# Side-chain swaps in a minibinder against a DUF6455 protein

A single tyrosine stood among the small residues and arginines of a largely helical site on the target, a DUF6455 domain-containing protein from Hyphomicrobium. The 76-residue binder met this site with two helices and a C-terminal tail. All structures and binding changes described here were computational predictions, not observations.

Target sequence: MEWPLCRLVERRANRMTVVMDRLGVDALTLVRRDGGCAYADARTTCLHCPYAQDCLAWLDADPPSSERPDFCPNLAVFESCRKTTT

Starting binder sequence: GPSKEEMVEMGLDTFKKIQKNQVEDFEKALKEEAEASGADDEEDKKTIKKLKESNDKKIEKQKKFLEKAVESNEDD

In silico complex, binder last:
Amino acid sequence: MEWPLCRLVERRANRMTVVMDRLGVDALTLVRRDGGCAYADARTTCLHCPYAQDCLAWLDADPPSSERPDFCPNLAVFESCRKTTT
Amino acid sequence: GPSKEEMVEMGLDTFKKIQKNQVEDFEKALKEEAEASGADDEEDKKTIKKLKESNDKKIEKQKKFLEKAVESNEDD
């Protein structure tokens, strides 16, 4: 039997990954930042995030939103770790 | 059915499993990057050690979140 809190945890963990992918975040850059502490802090922030509904709306927009997700507490650290493209 | 305490513990075990899997994936990715570039991986090993320690420090806060979630029936 699958428990509701297990599903909640899985959904929030996956949501962070989707947000990072959408923003072009280099996960290894984030992991290396502050010796690993930046990633652990960012994940905890997403798991406890009070803006989950704003985040879902941003992710589910059709057409995809071109606006920066200013509600996101991790936006600054995510943007600082974007993949470089040339 | 499970008690509230049991539901919190199962959710917490799910957190720990996700953290462990992510750390393993990061370890593999960092090692592959260092091998491809010929770089030394000693700093990356320190980073992984600190990530594991930081994850451990977050467990109690994560438990408190799950305790609140089970009381409020919070869902996404």

Each candidate carried one or two swaps in the binder and was compared with the baseline, the best design up to that point.

## 1. Q19D

Q19, in the binder's first helix, rested against target R43. The Q19D variant seemed, in the model, to bind about as strongly as the baseline and was not kept. Aspartate added a salt bridge to R43, and binder Q62 formed a hydrogen bond to target T44. The cost of stripping water from the charges may have offset the gain.

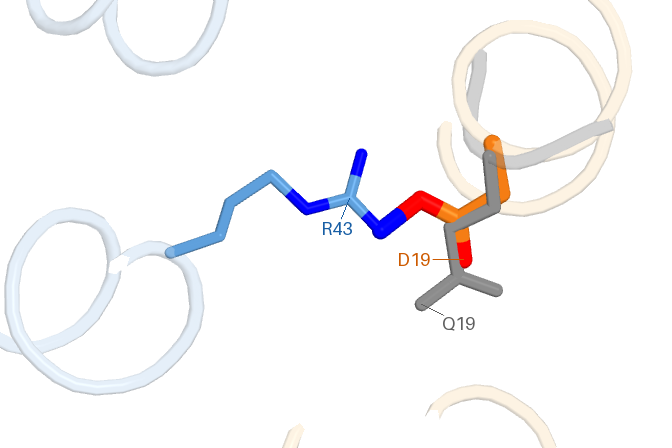
Q19D beside target R43, with the old side chain gray, the new one orange and target residues blue. Each close-up shows one of several predicted models, with close polar atoms joined by dashes; a bond that most other predictions lack is treated as absent in the text.

## 2. E33W/T47Q

Binder E33, in the first helix, formed a salt bridge with target R32, while T47, in the second, lay against target V31 and G35. With both swaps in place, predicted binding became far weaker. No reliable bound arrangement emerged, so neither lost charge pairing nor added bulk could be singled out.

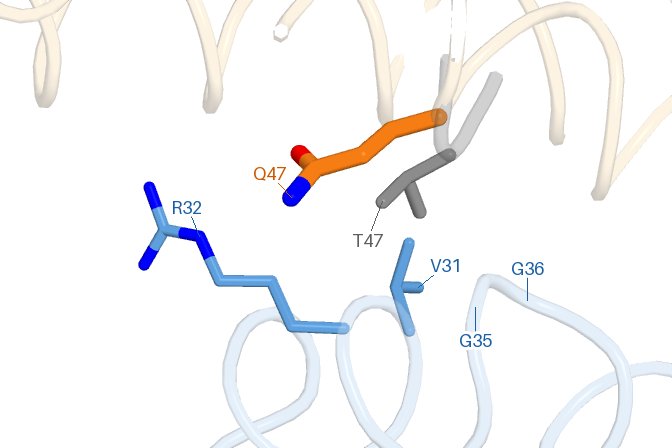
T47Q overlaid on the earlier design's pose, with target V31, R32, G35 and G36.

## 3. T47Y

This candidate changed only binder T47, the neighbor of target V31 and G35. According to the prediction, it bound far worse than the baseline. Again the complex could not be placed with confidence. Threonine probably fitted close to the target backbone, in a space too tight for an aromatic ring.

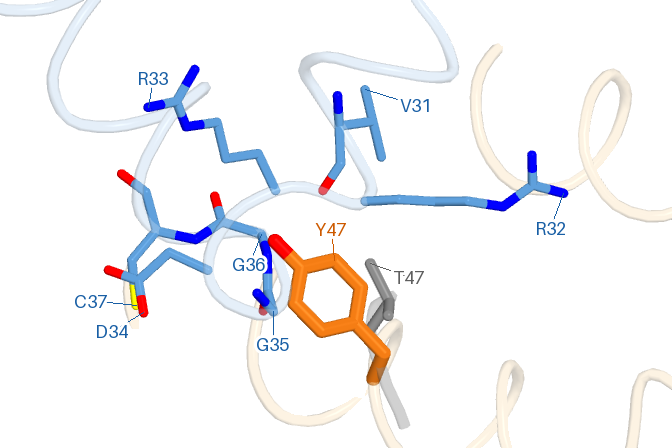
T47Y superimposed on the earlier design's pose, with target residues V31 through C37.

## 4. L51I

L51, in the binder's second helix, covered target G36, Y39 and A40. The modelled L51I variant appeared to bind less strongly than the baseline. Isoleucine no longer reached A40, and binder K58 stopped packing against target D41. Branching next to the backbone may have suited this helical position poorly.

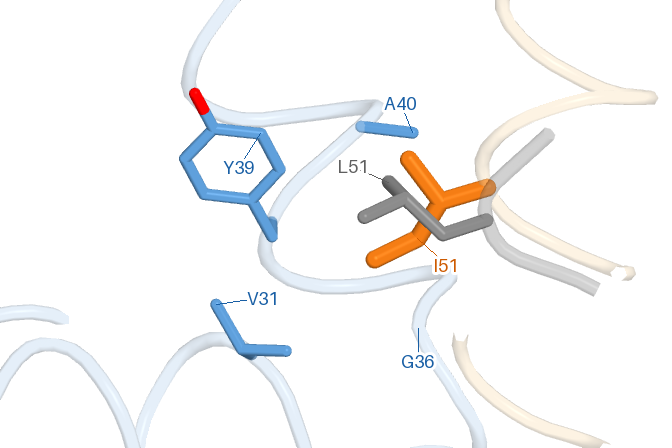
L51I with target V31, G36, Y39 and A40.

## 5. I18M/F26D

In the binder's first helix, I18 touched target V9, E10 and A13, and F26 lay against target V31 and Y39. Once both were swapped, the binder was expected to hold more loosely. Methionine kept the old contacts, but aspartate lost Y39, and binder Q22 no longer hydrogen-bonded to that tyrosine. Replacing a ring with a charge on a nonpolar patch was the likelier cause, though it was not tested alone.

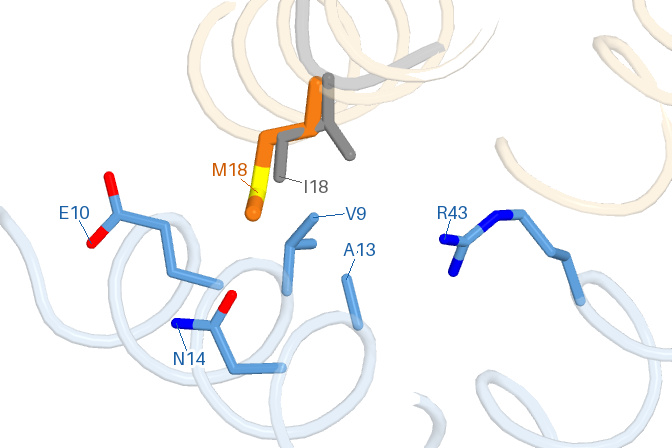
I18M with target V9, E10, A13, N14 and R43.

## 6. F26M/K61N

Binder F26, beside target V31 and Y39, was swapped together with K61, which lay along target T44 and H48 from the second helix. The prediction put binding far below the baseline. Methionine touched A27 and V31 but missed Y39, and the Q22 hydrogen bond disappeared again. The short asparagine only grazed H48. Either loss could have contributed.

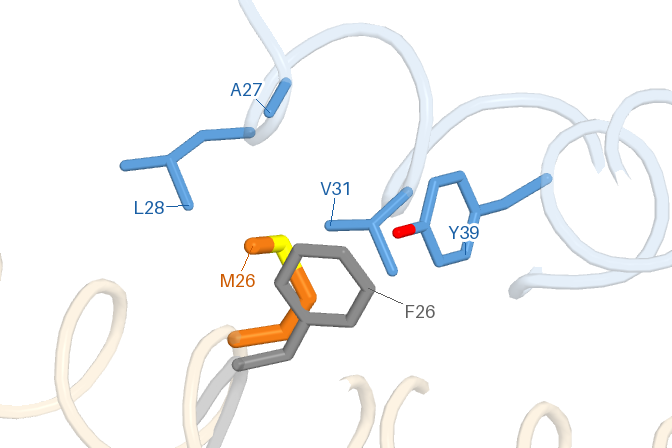
F26M with target A27, L28, V31 and Y39.

## 7. L30D

L30, late in the binder's first helix, packed against target L28 and R32. The L30D variant seemed to bind far less strongly in the model. Aspartate made no lasting contact despite the nearby arginine, and the helix's contacts shifted, with binder F15 and I18 leaving target V9. Leucine probably anchored this end through nonpolar packing.

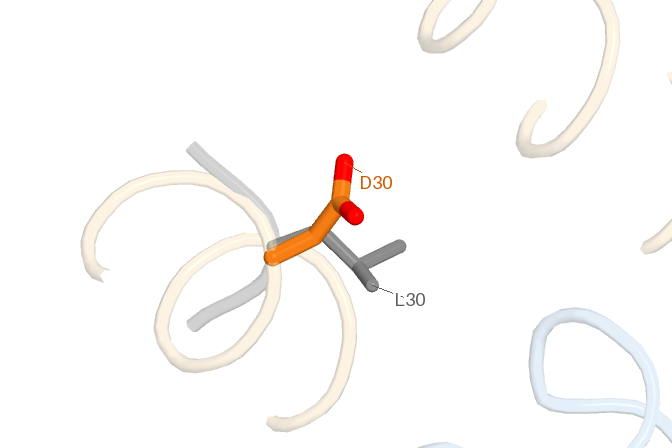
L30D with the old binder overlaid on the new pose, where no target residue is near enough to be drawn.

## 8. E74I

E74, in the binder's tail, formed a salt bridge with target R12. With isoleucine there, predicted binding tightened, and E74I entered the baseline. The new side chain packed against target L8, and covering that leucine was plausibly worth more than an exposed ion pair. The hydrogen bond from binder Q62 to target T44 also appeared, but it had accompanied unimproved candidates too.

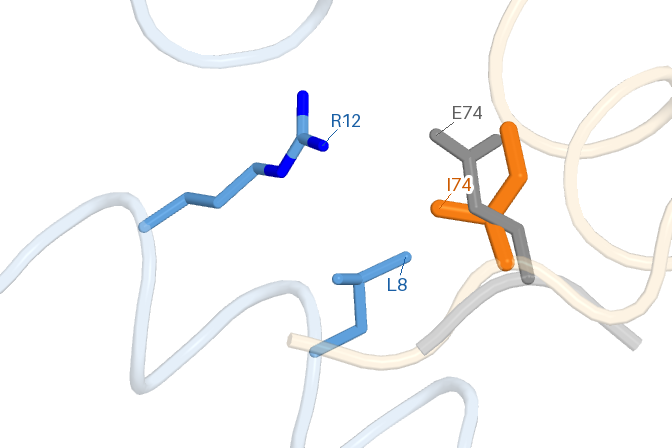
E74I with target L8 and R12.

## 9. M10Q/D75E

In the new baseline, binder M10 touched target C6 from the first helix, and D75 in the tail paired with target R7. According to the prediction, the double swap bound worse. Glutamine lay against target W3, while glutamate lost R7 and merely brushed L8. Binder I74 left L8, and D76 lost its backbone hydrogen bond to target R15. A displaced tail may have been responsible, although M10Q could not be excluded.

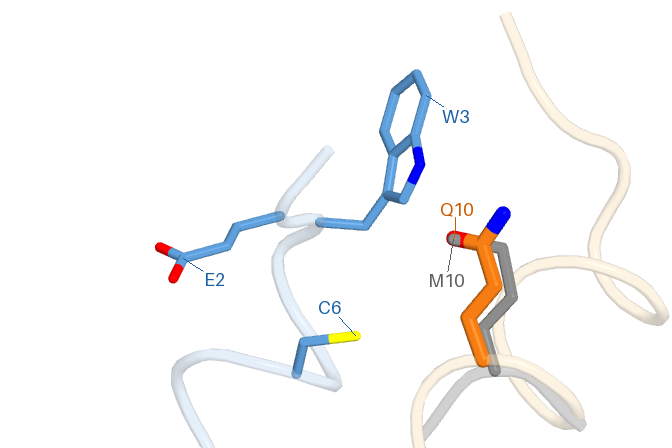
M10Q with target E2, W3 and C6.

## 10. I74A

Binder I74 lay against target L8. The I74A variant appeared to have lower predicted affinity than the baseline. Alanine hardly reached the leucine, suggesting that isoleucine had helped through its nonpolar bulk and not merely by removing a charge.

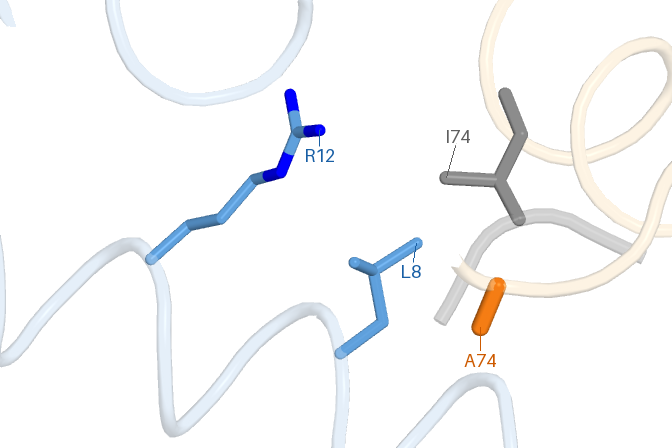
I74A with target L8 and R12.

## 11. M7Q/N73L

M7, early in the binder's first helix, grazed target L5, and N73 in the tail had no stable partner. After these swaps, computed binding was far weaker. No dependable pose was obtained, and the sparse original contacts did not explain so large a loss.

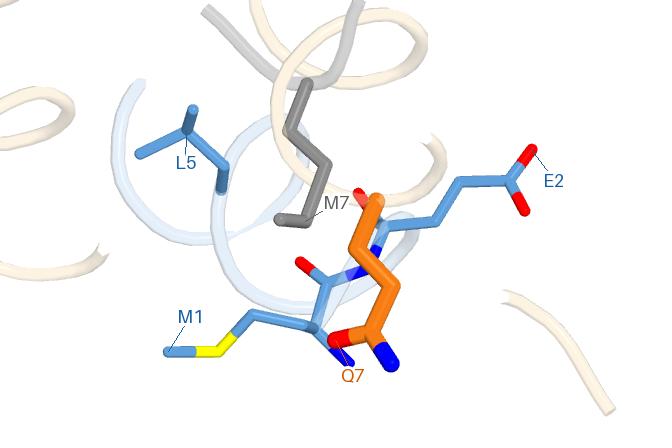
M7Q overlaid on the earlier design's pose, with target M1, E2 and L5.

## 12. D44E/D76Y

Binder D44, in the second helix, paired with target R32. The terminal D76 formed salt bridges with target R12 and R15 and a backbone hydrogen bond to R15. This candidate was predicted to bind far worse than the baseline. Glutamate lost R32, while tyrosine packed against target A52 and Q53 and made a backbone hydrogen bond to R12. Binder T47, L51 and I74 also lost packing, so either swap may have unsettled the wider interface.

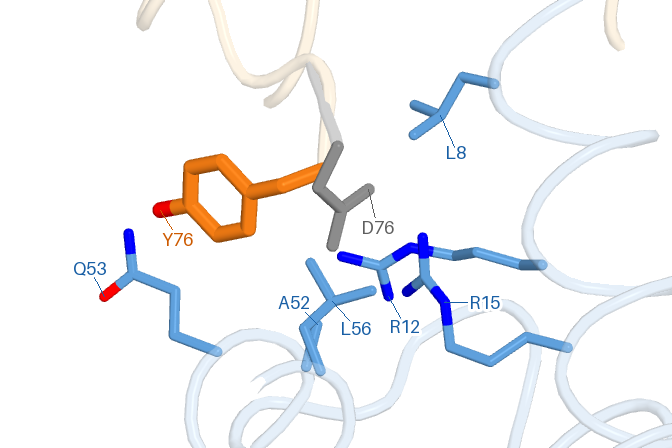
D76Y with target L8, R12, R15, A52, Q53 and L56.

## 13. I18V/L51M

Binder I18 touched target V9, E10 and A13, and L51 covered target G36, Y39 and A40. The modelled variant seemed to bind about as strongly as the baseline, which stayed unchanged. Valine retained only A13, and methionine kept G36 and Y39. Since methionine also gave up A40, that loss alone probably did not explain the L51I result, though compensation by I18V remained possible.

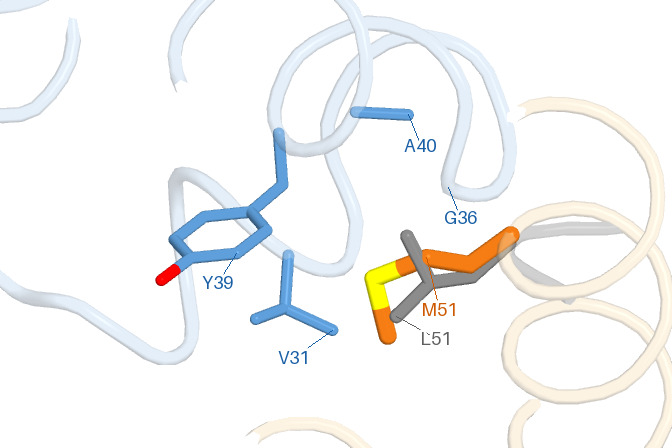
L51M with target V31, G36, Y39 and A40.

## 14. V70H

V70, near the end of the binder's second helix, touched target L5. Once histidine replaced it, the binder was predicted to hold more tightly, and V70H joined E74I in the baseline. Histidine still packed against L5, and binder L66 gained contact with target V9. The ring may have seated the helix better, although the contacts gave only a partial explanation.

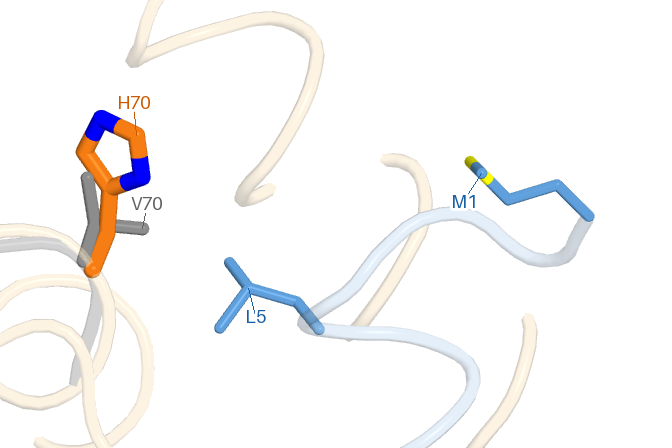
V70H with target M1 and L5.

## 15. F15N/D40S

Binder F15, in the first helix, lay against target V9, R43 and L47, while D40, in the loop between the helices, had no steady partner. According to the prediction, this candidate bound better, and both swaps were carried forward. Asparagine kept V9 and hydrogen-bonded to R43, while serine remained unengaged. Binder Q22 gained packing against target Y39. A small polar group may have suited the arginine better than a ring, but the effect of D40S was not separated.

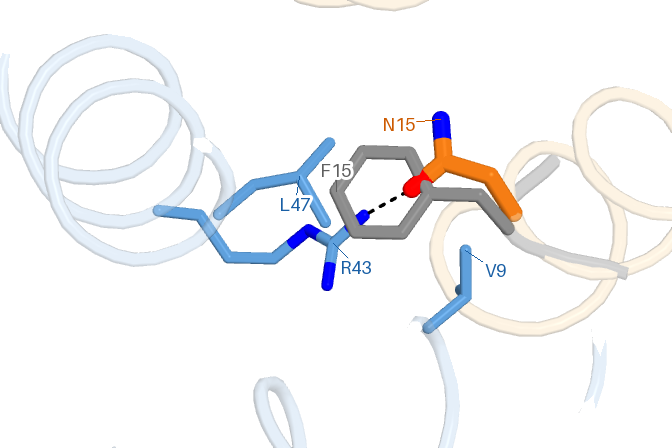
F15N with target V9, R43 and L47.

## 16. D76K

Binder D76 still paired with target R12 and R15. The D76K variant seemed to match the baseline in predicted binding and was not retained. Lysine kept the backbone hydrogen bond to R15 and packed against target L56, while binder D75 traded its salt bridges with target R7 and R11 for a backbone hydrogen bond to R11. The tail's ion pairs thus appeared replaceable.

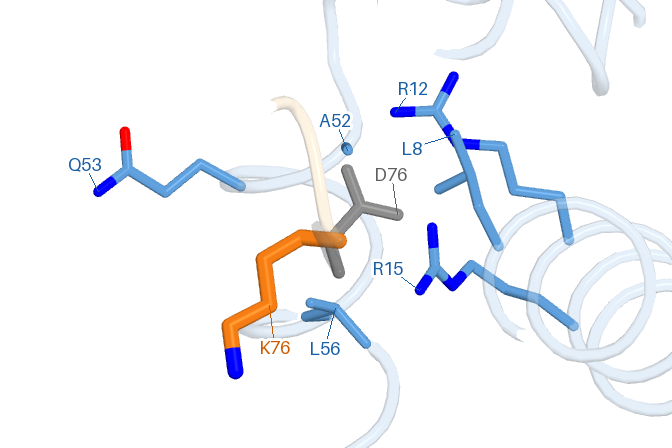
D76K with target L8, R12, R15, A52, Q53 and L56.

## 17. K50R

K50, in the binder's second helix, lay across target G35, G36 and C37. With arginine substituted, computed binding stayed much as before, and the baseline stood. Arginine only skimmed the glycines, while binder S54 picked up C37, perhaps making up the difference.

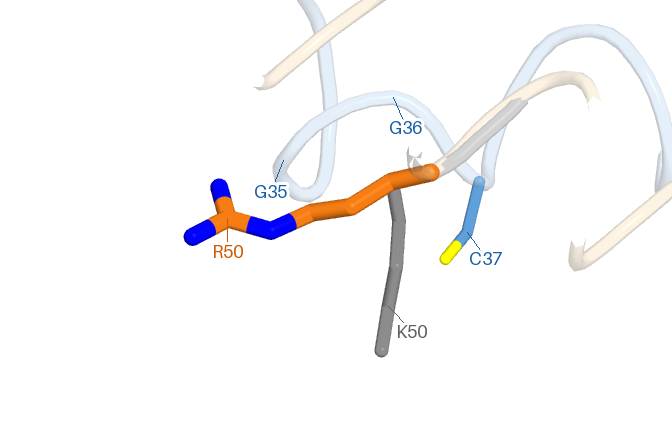
K50R with target G35, G36 and C37.

## What the predictions favored

The best design combined F15N/D40S/V70H/E74I. It had a confidently modelled interface and was predicted to bind far better than the starting design.

Final binder sequence: GPSKEEMVEMGLDTNKKIQKNQVEDFEKALKEEAEASGASDEEDKKTIKKLKESNDKKIEKQKKFLEKAHESNIDD

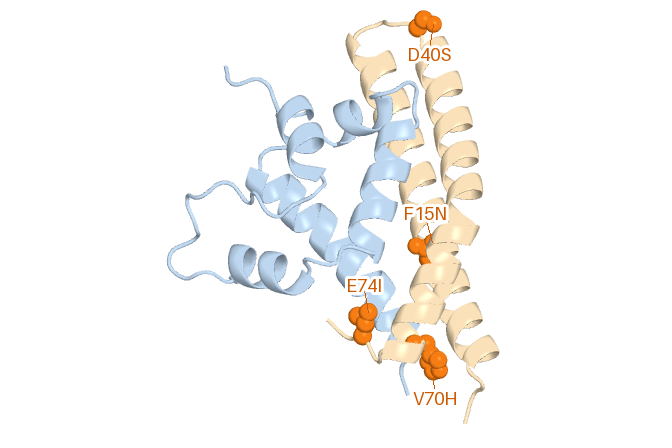
The final complex, with the target pale blue, the binder pale orange and side chains differing from the start shown as orange spheres.

Around target L28, V31 and Y39, the predictions favored nonpolar packing from binder F26, L30 and L51, a compact T47, and a hydrogen bond from Q22 to the tyrosine. Binder E33 and D44 flanked target R32, and K61 reached target H48. These residues and F26 were changed only in pairs, leaving their individual importance uncertain.

Toward the target's N-terminus, the predictions preferred histidine at binder position 70 against L5 and a sizeable nonpolar residue at 74 against L8. Asparagine at binder position 15, introduced alongside S40, suited target R43. They disfavored aspartate at 30, tyrosine at 47, isoleucine at 51 and alanine at 74. Despite the site's many arginines, adding a salt bridge brought no predicted gain, and close shape fit appeared the better guide.